Mutating a minibinder against a Mammaliicoccus peptidase-domain protein

The surface this binder covered was mostly loop: two acidic stretches beside a short, asparagine-bearing helix and a tyrosine. It belongs to a Peptidase S24/S26A/S26B/S26C domain-containing protein from Mammaliicoccus, and the binder was a helical miniprotein of 69 residues.

Target: MNTNTLIEIPERYKQFRTGISKFATSRDNKRIENNDQAIIIYFDETDNIEPLLFDKDIVVINDEMNGTPFNQFVAEINFIESDRFEIKKLSNYVAINNSSYSIEDINNIYIVGKVIKLIRSFD

Starting binder: SRRAEFRQRAKGMKSNRAKHIFFKADKINDREKLIAILAHARQLLAEVKEELKPYYELVVAFIEFLIAQ

Folding the sequences together gives this model.
């Protein structure tokens, strides 16, 4: 049984493809842990994603590398003023530093999805 | 300049993935890395839907331009 068929997806997200994944996360973050199952909605590459993202969302970013396996990592997006955003890395992927960007760049940093639920076990 | 013209066209692309690759390439100074990202962009151009091909054609053309500099 596909666990995605048992998870209630909010109506506003039902048009998106969904998935479930775990991410290798840094020990210093308070948002997501290695064993958390993240329920993710995925954007199409032609979506305008800016209106779909809100302050403190956990986003999935794909860092395209030429000729190498692509890595997806989780980060927190924080909107600063009305014209900038910040990416705070939540995973152990060290090739990307925490960064601040003009809002105009939001579609070209290649945010491929966002986490809409975490399933955490304490066992 | 021709580089500025490429950048202006890239800002109008409706593909987040193509834009990402374009602007990543725009920051690369290493010729070997540019050749590698060109190969990646060419592979994507061959694989994507017809409606996306113009975006990846622009990306490929830009990287070829960078290498020729």
């Amino acid at each position: 049984m596909n666990t995605n068929t048992l998870i209630e997806i909010p109506e506003r997200y039902k048009q998106f493809r969904t998935g479930i994944s775990k991410f290798a996360t840094s020990r210093d973050n308070k948002r997501i842990e290695n064993n958390d199952q993240a329920i993710i909605i995925y954007f199409d590459e032609t979506d305008n994603i800016e209106p779909l993202l809100f302050d403190k969302d956990i986003v999935v970013i794909n860092d395209e590398m030429n000729g190498t396996p692509f890595n997806q990592f989780v980060a927190e997006i924080n909107f600063i003023e009305s014209d900038r955003f910040e990416i705070k890395k939540l995973s152990n992927y060290v090739a990307i530093n925490n960064s601040s960007y003009s809002i105009e760049d939001i579609n070209n940093i290649y945010i491929v999805g966002k986490v809409i639920k975490l399933i955490r076990s304490f066992d | 300049s021709r580089r500025a013209e490429f950048r202006q066209r890239a800002k109008g692309m409706k593909s987040n993935r193509a834009k990402h690759i374009f602007f990543k390439a725009d920051k690369i100074n290493d010729r070997e890395k540019l050749i590698a990202i060109l190969a990646h962009a060419r592979q994507l151009l061959a694989e994507v839907k017809e409606e996306l091909k113009p975006y990846y054609e622009l990306v490929v053309a830009f990287i070829e331009f960078l290498i020729a500099q």

All structures and outcomes here were computed from models of the interface, and none was measured. Mutations always refer to the binder.

Mutant 1 was N16L/R17H/F23Y, all in the second helix. N16 hydrogen-bonded to the backbone of target E45 and D47, R17 formed a salt bridge with target E64, and F23 rested on target N108. Predicted affinity turned out far lower than the starting design's. No reliable binding arrangement emerged, and the blame could not be divided among the mutations.

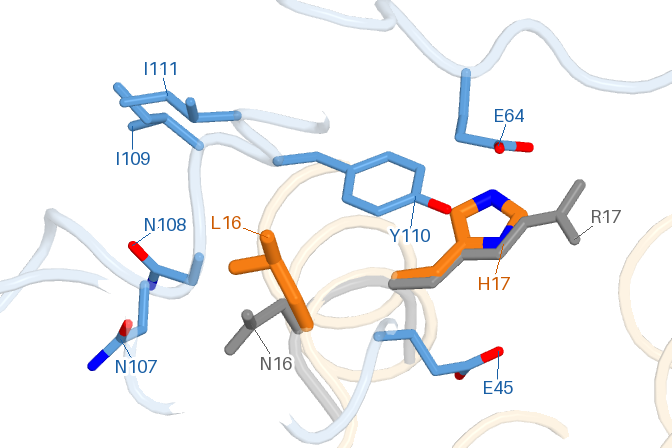
N16L/R17H overlaid on the starting complex near target E45, E64 and Y110, with old side chains gray, new ones orange and target residues blue. Dashes in these pictures mark polar contacts in a single prediction; a bond that most other predictions lack is treated as absent in the text.

Mutant 2 was K14R/K24I/H40F. Loop residue K14 grazed target E45 and T46, K24 in the second helix paired with target D63, and H40 in the third hydrogen-bonded to target E64. With these mutations, modelled affinity fell. R14 stayed peripheral, I24 lay against target M65, and F40 met target E64, G67 and F70. The new packing may not have repaid the lost polar bonds, which included one from binder H20 to the target's E64 backbone.

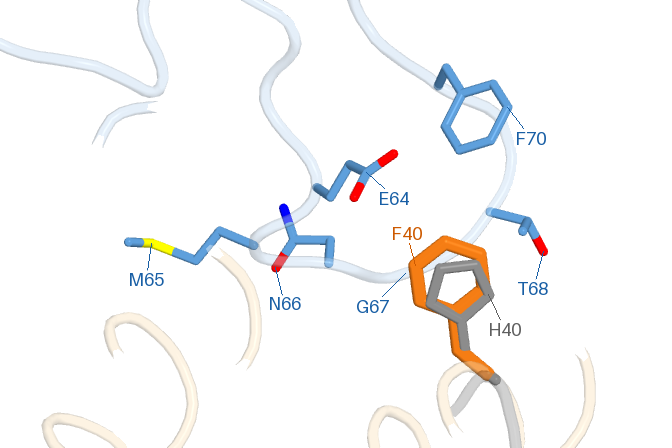
H40F beside target E64, G67 and F70.

Mutant 3 was S15N/A36N/H40Y. Loop residue S15 hydrogen-bonded to target E45, and H40 to target E64, while A36 in the third helix had no lasting contact. The trio rendered the binder much less potent in the prediction. The model could not place it with confidence, leaving the cause unclear.

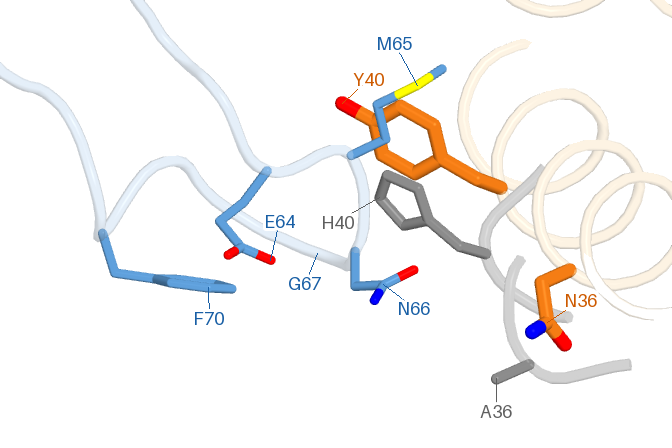
H40Y/A36N near target E64, M65 and F70.

Mutant 4 was S15L alone, replacing the serine that bonded to target E45. It left a far weaker predicted binder, with no dependable docked structure. Leucine is bulkier and has no hydroxyl to offer a carboxylate, so this spot probably needs a small hydrogen-bond donor.

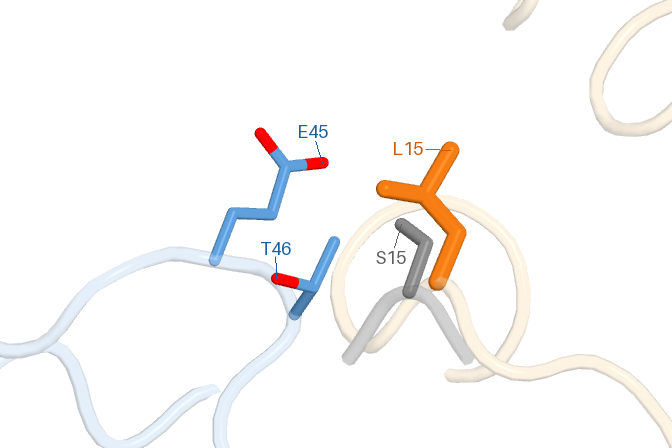
S15L beside target E45 and T46.

Mutant 5 was N16R/K33E/H40Y. N16 touched target E45, D47 and N107, K33 in the third helix had no regular partner, and H40 bonded to target E64. Computationally, it bound comparably to the starting design, which remained the best design so far. R16 hydrogen-bonded to the backbone of target D44, D47 and I111 and lay against I49. E33 made no steady contact, and Y40 touched target E64 without the hydrogen bond. A gain at 16 may have offset a loss at 40.

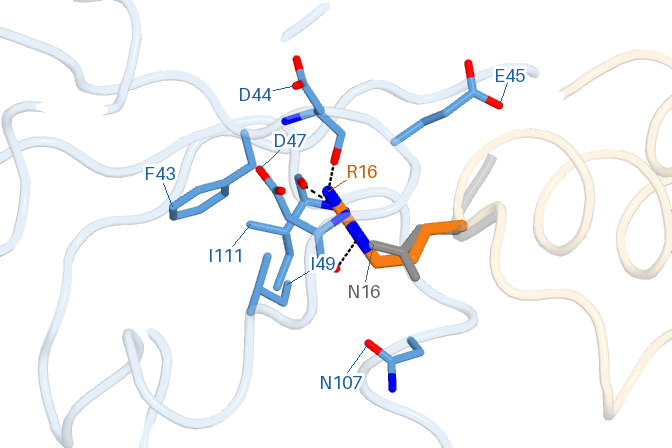
N16R among target D44, D47, I49 and I111.

Mutant 6 was K33R, at a position with no lasting target contact. Predicted affinity turned out essentially unchanged, and the mutation was not kept. R33 only brushed target M65 and N66, presumably too lightly to matter.

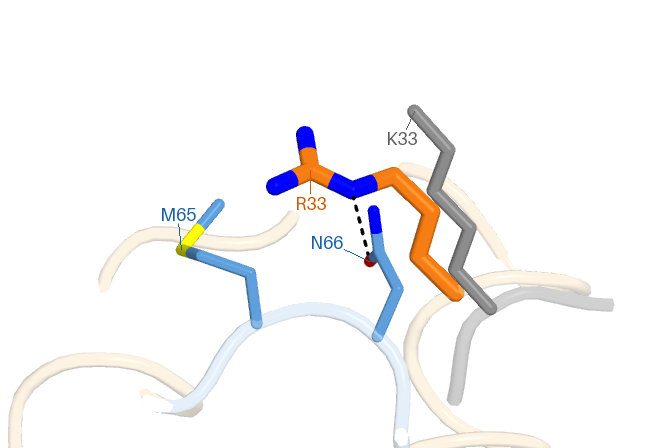
K33R near target M65 and N66.

Mutant 7 was I21R, in the second helix, where isoleucine leaned on target E64. Expected affinity dropped sharply, and no convincing complex formed in the model. A positive charge near a glutamate looks attractive, but the long side chain may have crowded a site already served by binder R17 and H40.

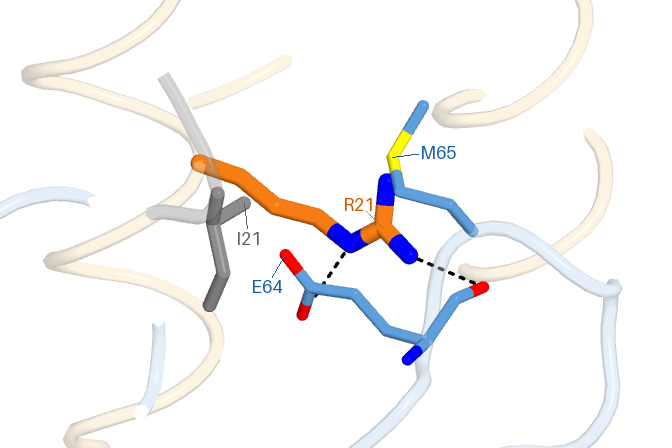
I21R beside target E64 and M65.

Mutant 8 was R17Y/K24P/L52M. R17 and K24 formed salt bridges with target E64 and D63 respectively, and L52 in the fourth helix touched target E45. These changes made the binder far less potent in the model, and its placement was uncertain. Losing both bridges could explain this, as could a proline disrupting the helix.

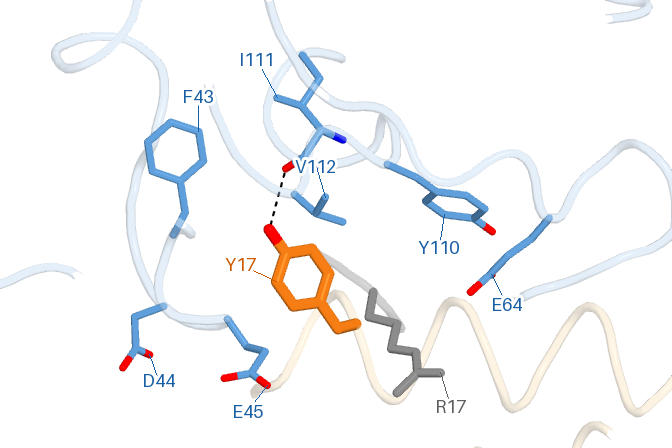
R17Y near target E45, E64 and Y110.

Mutant 9 was K14R/R17L/Y56F. K14 skimmed target E45 and T46, R17 paired with target E64, and Y56 in the fourth helix hydrogen-bonded to target E45. The result was a much weaker predicted binder with no settled position on the target. Leucine and phenylalanine cannot make those side-chain bonds, so both acids probably lost a partner.

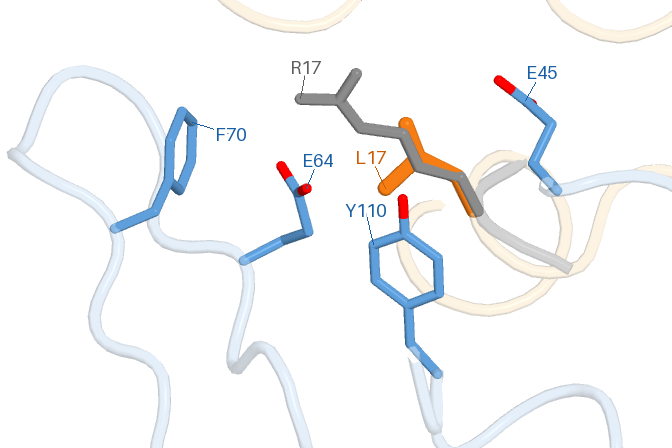
R17L overlaid on the starting complex near target E45, E64 and Y110.

Mutant 10 was R17K alone. The arginine lay against target E45 and Y110 while pairing with E64. In the computation, this mutant bound far less favorably than the starting design. K17 still touched target E45 and Y110 but lost E64. Positive charge was apparently not enough: the bridge seems to need arginine's reach and broad guanidinium group.

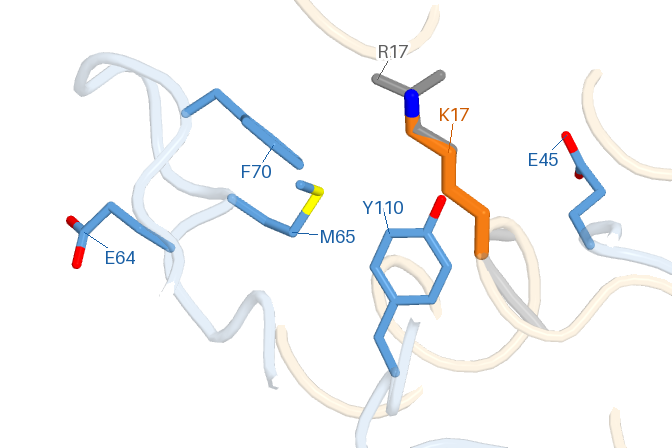
K17 from the R17K mutation among target E45, E64 and Y110.

Mutant 11 was N16S, shortening a residue that contacted target E45, D47 and N107. Predicted affinity came out lower. S16 hydrogen-bonded to the target's E45 backbone but lost D47 and N107, suggesting that serine was too short to span the site.

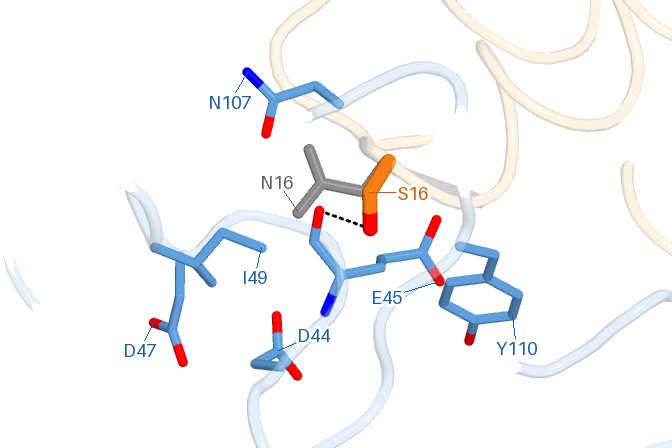
N16S near target E45, D47 and N107.

Mutant 12 was N16R/K24F/N29D. N16 bonded to the target's E45 and D47 backbone, K24 paired with target D63, and loop residue N29 had no steady contact. Modelled affinity rose, and this became the best design so far, carrying all three mutations forward. R16 again reached the backbone of target D44, D47 and I111. F24 traded the salt bridge for packing against target M65, while D29 stayed off the interface. The extra backbone bonds plausibly helped, but R16 brought no net gain in mutant 5, so no mutation could take sole credit.

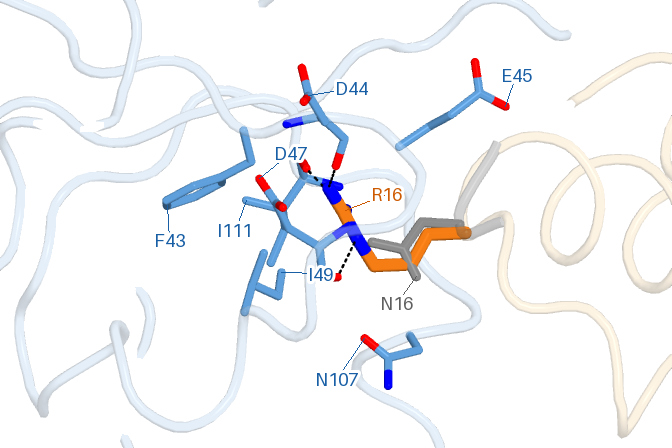
N16R among target D44, E45, D47 and I111.

Mutant 13 was R16Y, replacing the arginine bonded to the backbone of target D44, D47 and I111. It was predicted to be less potent than mutant 12. Y16 kept the bonds to target E45 and I111 and touched I49 and Y110, but lost D44 and D47. A single hydroxyl probably cannot serve as many backbone carbonyls as a guanidinium group.

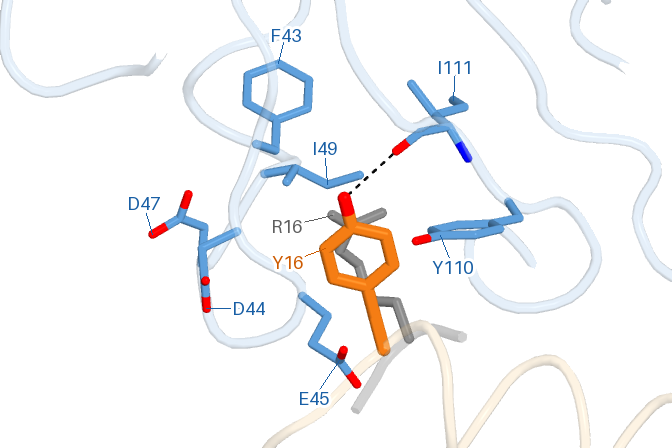
R16Y among target E45, I49, Y110 and I111.

Mutant 14 was R16H, at the same arginine, which also lay against target I49. It left the binder far weaker than mutant 12 in the model. H16 bonded to the backbone of target D44, E45 and D47 but lost I49 and I111. Shorter reach was a likely factor, though the contacts did not fully explain so large a drop.

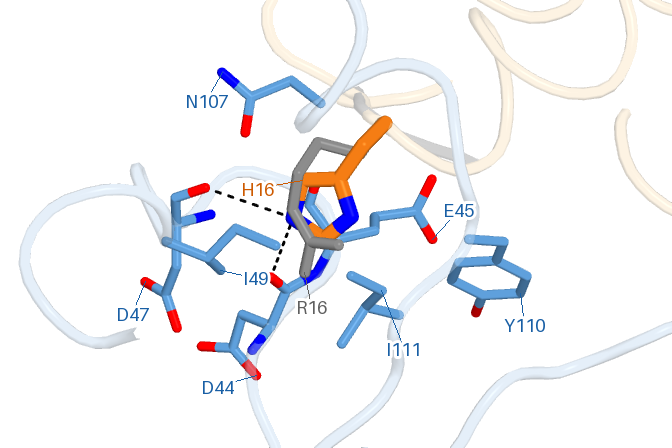
R16H near target D44, D47, I49 and I111.

Mutant 15 was I37R, in the third helix, where isoleucine touched target M65. Computationally, it bound more favorably than mutant 12 and became the best design so far. R37 still lay against target M65 and made no salt bridge. Elsewhere, binder H20 gained contact with target E64 and a bond to the Y110 backbone, and binder F23 met target Y101, while binder I21 and F24 left M65. The benefit may have come from this resettling, or from added positive charge near an acidic surface.

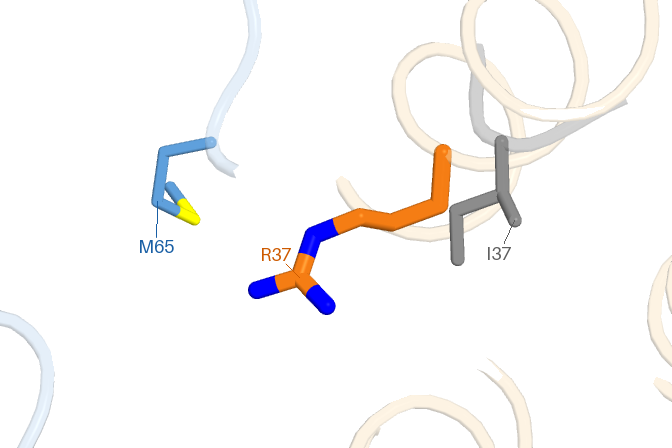
I37R beside target M65.

Mutant 16 was F23D, removing a ring that sat against target Y101, D105 and N108. Predicted affinity turned out far below that of mutant 15. D23 only grazed target N108, and binder R16, K19 and H20 lost some packing too. Aspartate probably left the patch uncovered and may have been repelled by target D105.

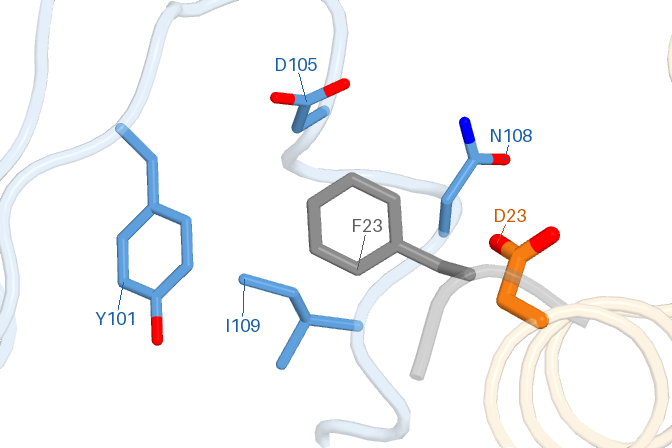
F23D near target Y101, D105 and N108.

Mutant 17 was K19S/F24L/L52A. K19 in the second helix touched target N107, F24 by now lay on target I96 and I109, and L52 touched target E45. With all three shortened, expected affinity fell far below that of mutant 15. S19 kept its contact, L24 moved to target E64 and M65, and A52 scarcely reached target E45. Binder K49 gained bonds to target D44 and T46, but these apparently could not make up for the lost packing.

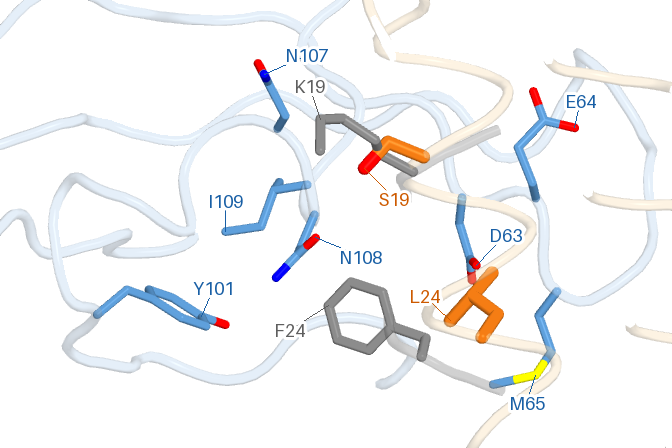
F24L/K19S near target E64, M65, N107 and I109.

The best design overall was mutant 15, which carried N16R/K24F/N29D/I37R. It had a confidently modelled interface and was predicted to bind far better than the starting design.

Final binder: SRRAEFRQRAKGMKSRRAKHIFFFADKIDDREKLIARLAHARQLLAEVKEELKPYYELVVAFIEFLIAQ

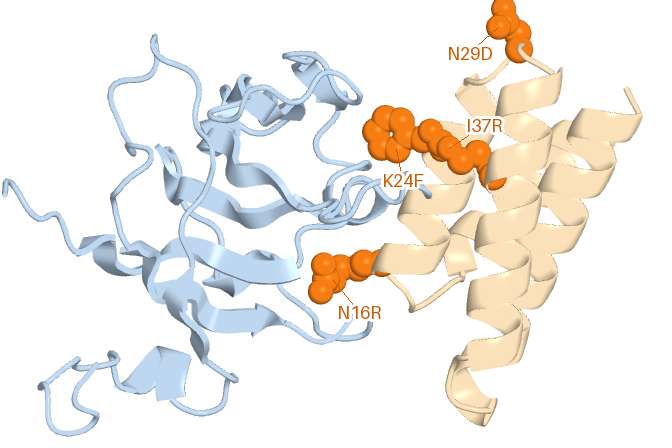
The final complex, with the target pale blue, the binder pale orange and side chains that differ from the start as orange spheres.

For this target, the predictions favor a binder that surrounds two glutamates. Target E45 took hydrogen bonds from binder S15, Y56 and the backbone at 16, with L52 alongside. Target E64 took a salt bridge from binder R17 and a hydrogen bond from H40, with H20 and I21 against it. At binder position 16, the models prefer arginine, a long donor that reaches several target backbone groups. They also favor arginine at 37, beside target M65, and a ring at 23, over target Y101. Phenylalanine at 24 fitted against target I96 and I109, though its effect was never isolated.

The predictions argue against leucine at 15, serine, tyrosine or histidine at 16, arginine at 21 and aspartate at 23. They also argue against replacing R17, even with lysine.